The target was a DUF4180 domain-containing protein from Bacteroidota, possibly just one domain of it. Its binding site was a mostly helical surface mixing hydrophobic and charged side chains.

Target sequence: MYLQHYPAKILFALGETIRGNETIHLWLTENGYPEIAAFSNAVRGSSDAEQFLLKTHPSLAALDAAIDNNLKAYLWLKKNNLILYIIFADACRGKQQATDWLKSKNLDIFIHLAGIIRYYRENQYFDYHRKHF

Starting minibinder, 65 residues: SRRAERRARRRAYKRELRQRKRDLRRQVRADRAAAGLSNDGFDESEDPLLALLFNFRDAQIAEPD

Computed backbone of the complex, before any changes:
Amino acid sequence: MYLQHYPAKILFALGETIRGNETIHLWLTENGYPEIAAFSNAVRGSSDAEQFLLKTHPSLAALDAAIDNNLKAYLWLKKNNLILYIIFADACRGKQQATDWLKSKNLDIFIHLAGIIRYYRENQYFDYHRKHF
Amino acid sequence: SRRAERRARRRAYKRELRQRKRDLRRQVRADRAAAGLSNDGFDESEDPLLALLFNFRDAQIAEPD
């Protein structure tokens, strides 16, 4: 099952788990969406979640890696015709053209998710760079 | 002016929260319609996940206060 095929409530739940809602994260894990909970953890830097996704949901593993600018992951997504995932990864990384494309396709939920992921990444990365003096 | 700025941030946060709840409600109803389900009499509070989602907290945006 690809990300765009989940019910909207599950995709909203994913967004809240990236924002840090542990109650919703536990609900996803226990109620048939462990791959969505794992994707949230992988986006947030969990190596264990990345390994779980590599074995069980390689398209989500590739998406997570593409969000971190992994070229092999982008090539894998292209080879597998996962165009939405490529655009979504670019939107997560702040590429306005990708956000414009999502808007043109009425994919507002993916614009919402990309904004949450981008905010999370920018706030974690900013503190890391200040430590390197 | 610091009190006015705190009030403005609190109002913006509450507006954003209401907008997120409206967007969720709209999309859940669209999902149900696409699945051939009626939205007449649908009670969102009976869905455990929707109950959690409608009590949103944005951990990345501090409540102004």
């Amino acid at each position: 099952m690809y990300l765009q095929h989940y019910p909207a409530k599950i995709l909203f739940a994913l967004g809240e788990t990236i924002r840090g809602n542990e109650t919703i994260h536990l609900w996803l894990t226990e109620n048939g969406y462990p791959e969505i909970a794992a994707f949230s953890n992988a986006v947030r830097g969990s190596s264990d979640a990345e390994q779980f996704l590599l074995k069980t949901h390689p398209s989500l593993a590739a998406l997570d890696a593409a969000i971190d600018n992994n070229l092999k992951a982008y090539l894998w997504l292209k080879k597998n015709n996962l165009i939405l995932y490529i655009i979504f990864a670019d939107a997560c990384r702040g590429k306005q053209q990708a956000t414009d494309w999502l808007k043109s396709k009425n994919l507002d939920i993916f614009i919402h998710l990309a904004g949450i992921i981008r905010y999370y990444r920018e706030n974690q990365y900013f503190d890391y760079h200040r430590k390197h003096f | 002016s610091r009190r006015a700025e705190r009030r403005a941030r609190r109002r913006a946060y509450k507006r954003e929260l209401r907008q997120r709840k409206r967007d969720l409600r709209r999309q859940v109803r669209a999902d149900r319609a696409a699945a051939g389900l009626s939205n007449d009499g649908f009670d969102e509070s009976e869905d455990p996940l929707l109950a959690l989602l409608f009590n949103f907290r944005d951990a990345q945006i501090a409540e102004p206060d």

All structures and outcomes here were computed, so treat them as plausible predictions that no experiment has checked.

At the start, the binder's first helix placed L24 against target F12 and D31 at the backbone of target A8. Binder D47, in a loop, paired with target K9, while the second helix laid hydrophobic side chains across a patch including target A13, I24 and W27.

Trial 1 combined Q27F, L53M and F56M, which together were predicted to stabilize the complex. In the first helix, Q27 had only grazed the target, whereas F27 rested against target F12, D108, I109 and H112. In the second, both methionines kept their predecessors' partners. The added aromatic packing was a plausible cause, though this trial did not isolate it. All three replacements entered the working design.

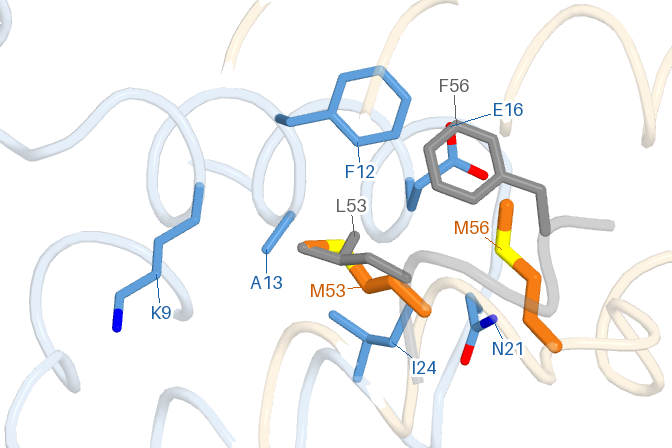
L53M and F56M near target F12, A13, E16 and I24, with old side chains gray, new ones orange and target residues blue. Dashes in these pictures mark polar contacts in a single prediction; the text follows the consensus of the predictions, so the two can differ.

In trial 2, R20Y, D23N and L52M were predicted to destabilize the complex. First-helix R20 had formed a salt bridge with target E16; tyrosine offered a hydrogen bond instead, plus packing on target F12 and H112. N23 stayed peripheral, while M52, F27 and M53 lost target T23, H112 and I24, respectively. Those losses may have outweighed the new packing.

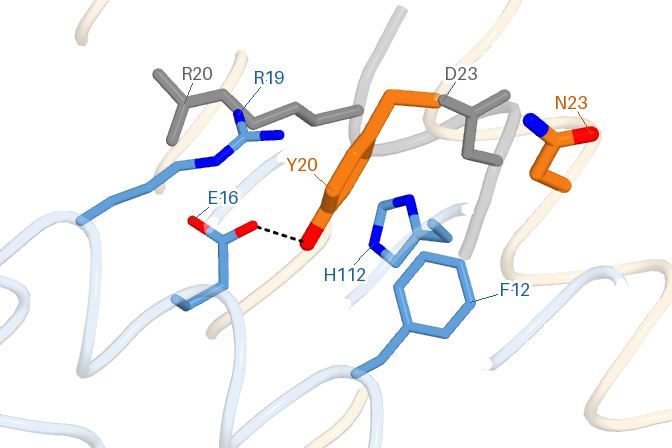
R20Y and D23N beside target F12, E16, R19 and H112.

Trial 3 tested F27L alone, and the prediction was a less stable complex. Leucine kept target F12 but lost D108, I109 and H112, suggesting that the ring's breadth mattered. A new salt bridge from binder R26 to target D108 apparently did not compensate.

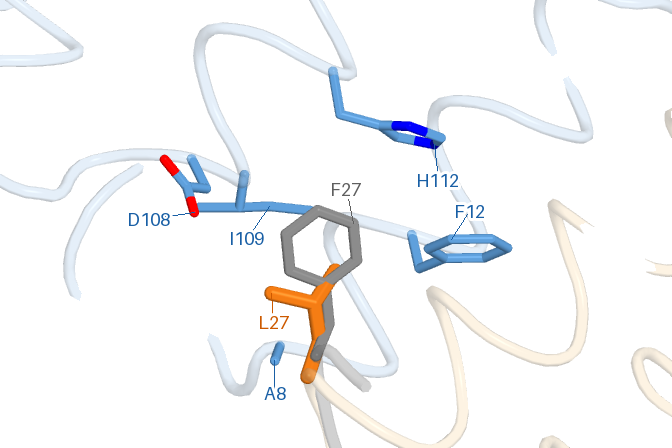
F27L among target A8, F12, D108, I109 and H112.

Q60L, in trial 4, left predicted stability about the same and was not kept. This second-helix glutamine had only brushed target N21 and T23, and leucine found no lasting partner, so little seemed to be at stake.

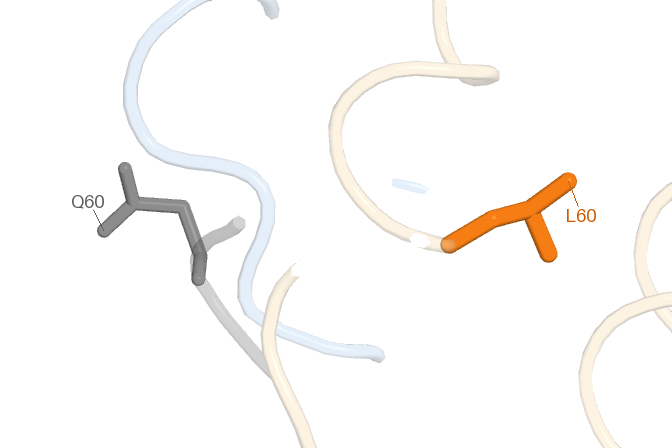
Q60L, with the old binder laid onto the new pose and no target residue near enough to draw.

Trial 5 introduced R20E, D31K and D47P and was predicted to destabilize the complex severely. The variant could not be placed reliably, leaving its contacts unknown. The original residues had supplied salt bridges to target E16 and K9 and a hydrogen bond to the A8 backbone. Reversing two charges and removing another plausibly undid that polar anchoring.

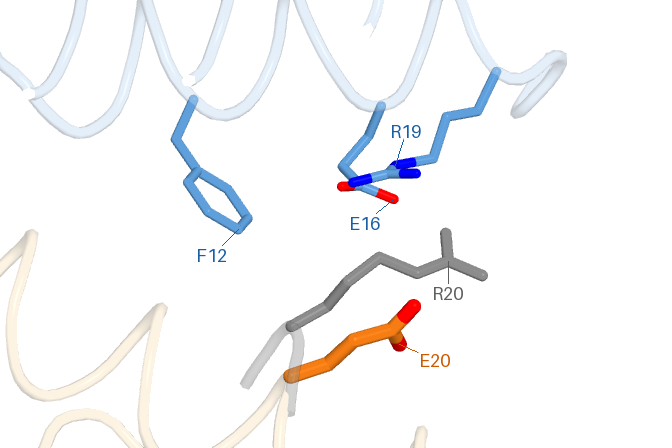
R20E near target F12, E16 and R19, with the variant laid onto the earlier design's pose.

For trial 6, D31S, L49Y and D58H brought a large predicted destabilization, with no trustworthy binding arrangement. Second-helix L49 had nestled among target K9, I10, A13 and W27, where tyrosine may have been too bulky. Serine may also have fallen short of the target A8 backbone, while D58 had no steady contact to lose.

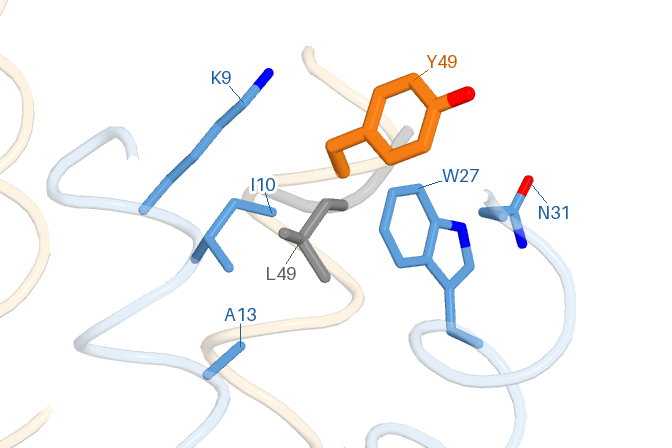
L49Y near target K9, I10, A13 and W27, with the variant superimposed on the earlier pose.

Trial 7, F27V, was predicted to destabilize the complex. Valine touched target A8 but gave up all of the ring's partners. As with leucine, being hydrophobic seemed insufficient without the reach to span from target F12 to I109 and H112.

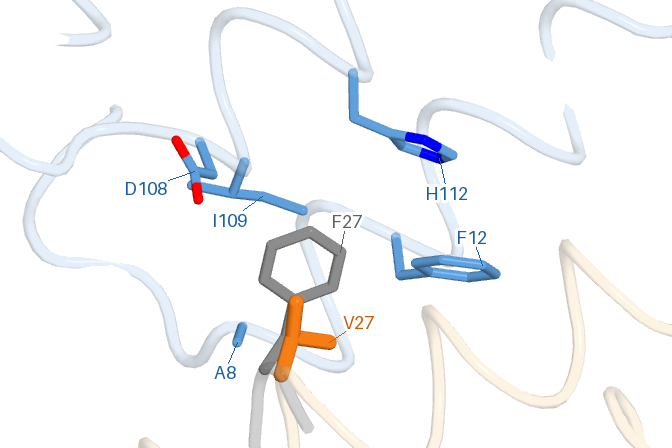
F27V with target A8, F12, D108, I109 and H112.

The binder replacements E16D, R20A and M53E made up trial 8, and predicted stability fell sharply. Binder position 16 was marginal before and after, but A20 forfeited the salt bridge to target E16. M53 had lain against target K9, F12, A13 and I24; glutamate retained only A13, hydrogen bonding to its backbone. Putting a charge on this largely nonpolar patch was probably costly, although its share could not be separated.

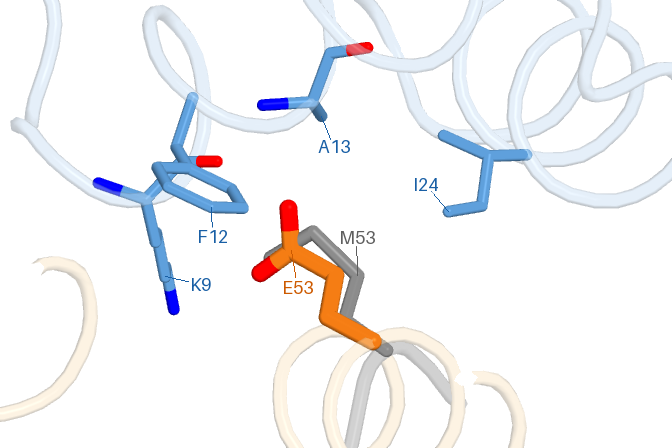
M53E beside target K9, F12, A13 and I24.

Trial 9 tried D31F, L49I and I61R, a set predicted to destabilize the complex greatly. F31 leaned on target P7 and A8 but lacked aspartate's hydrogen bond to the backbone. I49, branched closer to the main chain than leucine, lost target I10, and position 61 stayed out of contact. Either loss could have contributed.

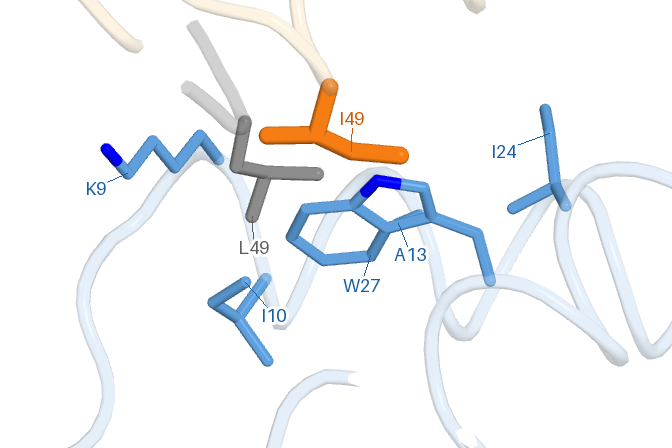
L49I among target K9, I10, A13, I24 and W27.

With L52M alone, trial 10 showed no appreciable change in predicted stability, and leucine stayed. Methionine held target W27 while letting go of T23 and I24, so those contacts seemed dispensable at this position. That also pointed toward R20Y or D23N as the problem in trial 2.

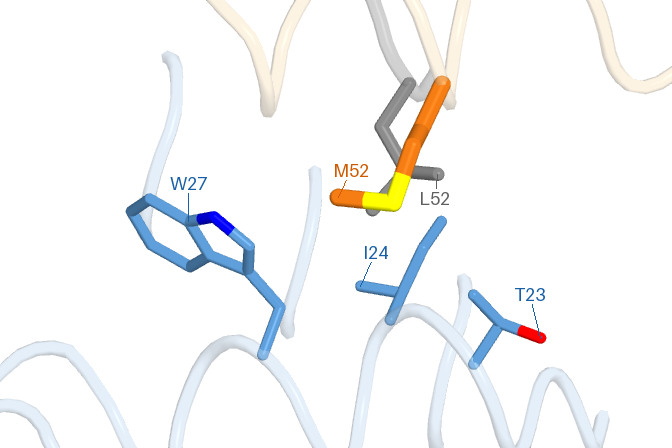
L52M next to target T23, I24 and W27.

Trial 11 grouped M56Q, D58N and Q60L in the second helix and was predicted neither to stabilize nor to destabilize the complex. Q56 preserved methionine's packing on target E16 and added a hydrogen bond, while positions 58 and 60 made little or no contact. Binder L52 lost target I24. Position 56 apparently tolerated a polar side chain, but nothing was carried forward.

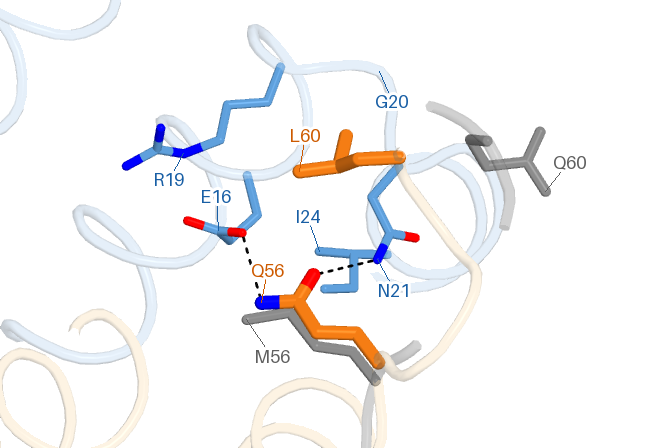
Q60L and M56Q near target E16, R19, N21 and I24, with the old binder laid onto the new pose.

In trial 12, L52M, M53D and Q60E were predicted to destabilize the complex markedly. D53 abandoned methionine's packing for a backbone hydrogen bond with target N21, and the binder shifted, making new first-helix contacts. M52 kept target I24 and W27, and E60 had no steady partner. Since L52M alone had been tolerated, a carboxylate at 53 was the likeliest cause.

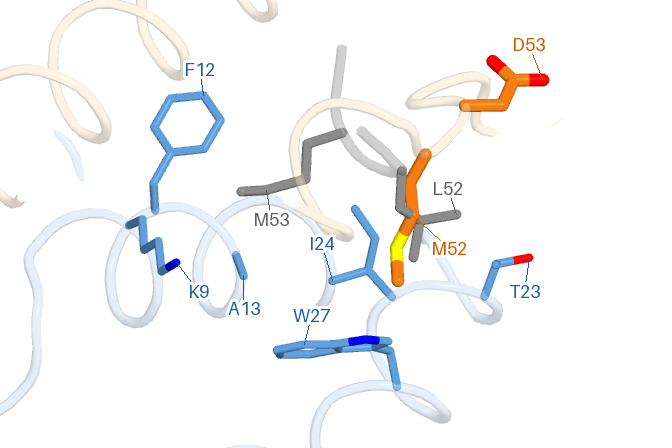
L52M and M53D with target K9, F12, A13, T23, I24 and W27.

Trial 13 made one second-helix replacement, R57M, which was predicted to stabilize the complex greatly and joined the working design. Neither arginine nor methionine steadily touched the target. Nearby, binder M56 gained target N21, while L52 lost target I24 and M53 lost target K9. These contacts did not explain so large a gain. Removing a positive charge in the vicinity of target R19 might have helped, but that was conjecture.

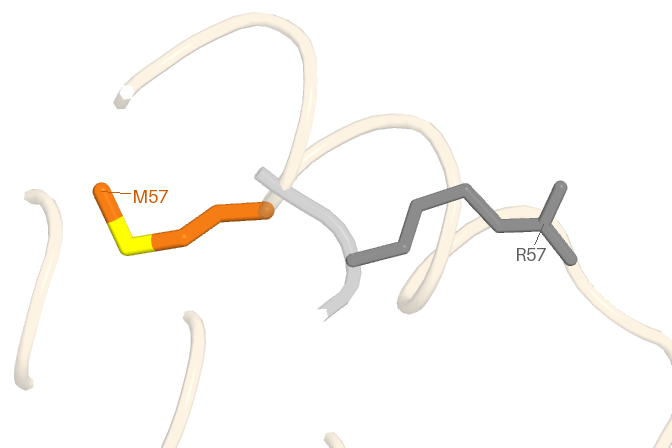
R57M, with the old binder laid onto the new pose and no target residue close enough to show.

M56H followed in trial 14, with predicted stability essentially unchanged. In the working design, M56 now lay against target N21, T23 and I24, whereas histidine only skimmed N21. Binder L49 and L52 picked up target I24, perhaps compensating, though L50 lost target K9 and L52 lost target T23. Methionine was retained.

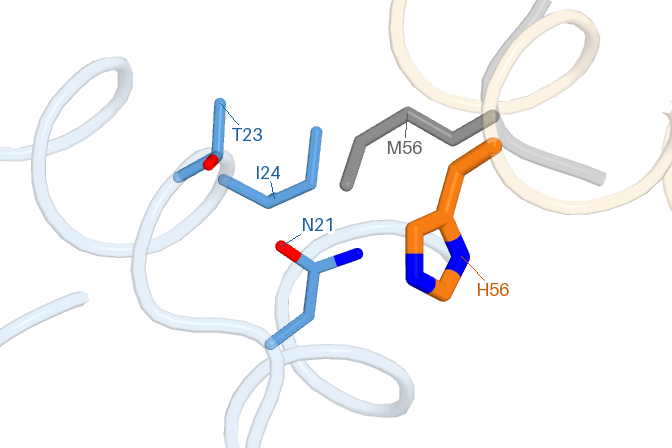
M56H beside target N21, T23 and I24.

Trial 15 combined L24F, L52W and M56N, giving a far less stable predicted complex. F24 added target K9 to its F12 contact, W52 added target I24, and N56 traded some packing for a backbone hydrogen bond with target N21. Elsewhere, binder M57 reached target F12, but D47 and L49 lost packing on target K9 and A13, respectively. The larger rings may have disturbed the fit, though the contacts gave no clear explanation.

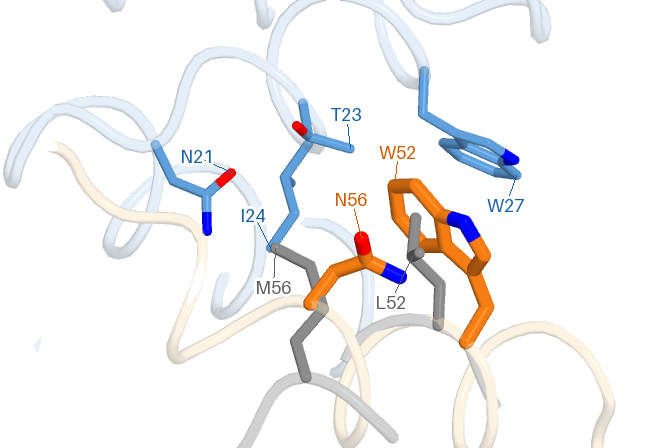
L52W and M56N near target N21, T23, I24 and W27.

Trial 16 tested M56Q alone, which made little difference to predicted stability and was not adopted. Glutamine exchanged methionine's packing for a hydrogen bond to target N21, while binder L52 regained target I24 and L50 lost target K9. The exchange appeared roughly even.

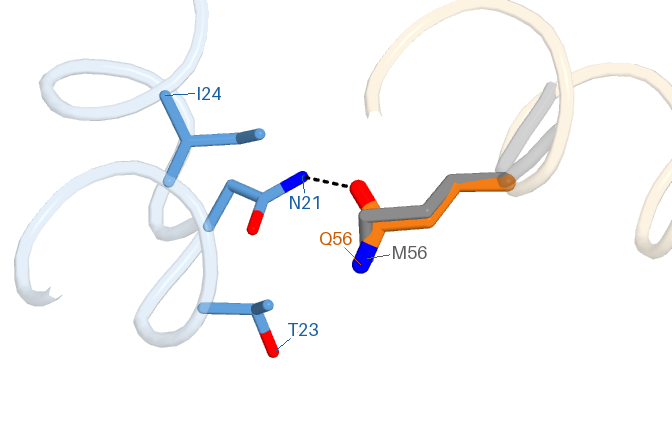
M56Q with target N21, T23 and I24.

The best design overall came from trial 13. It carried Q27F, L53M, F56M and R57M and was predicted to form a far more stable complex than the starting binder, with a confidently modelled interface.

Final sequence: SRRAERRARRRAYKRELRQRKRDLRRFVRADRAAAGLSNDGFDESEDPLLALMFNMMDAQIAEPD

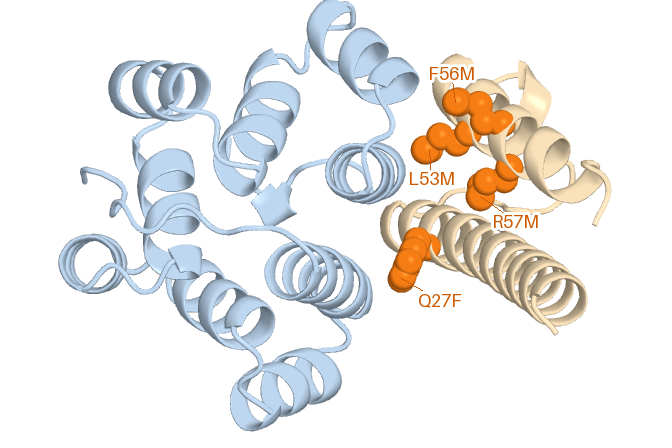
The whole final complex, with the target pale blue, the binder pale orange and side chains that differ from the start as orange spheres.

For this target, the predictions favored a hydrophobic core on the binder: phenylalanine at 27 spanning target F12, I109 and H112, leucine at 24 against F12, methionine at 53 over target F12, A13 and I24, and leucines at 49, 50 and 52 covering the surface between target K9 and W27. Around it, they favored keeping binder R20, D47 and D31 for target E16, K9 and the A8 backbone, with R26 also pairing with target D108. Methionine was much preferred to arginine at 57, despite making no steady contact. There was latitude for methionine at 52, glutamine or histidine at 56, and leucine at 60.

The clearest thing to avoid was a smaller aliphatic residue at 27. The predictions also disfavored acidic residues at 53, loss of the polar anchors, reshaping L49, and large aromatics at 24 and 52, although those warnings rested on replacements made in combination.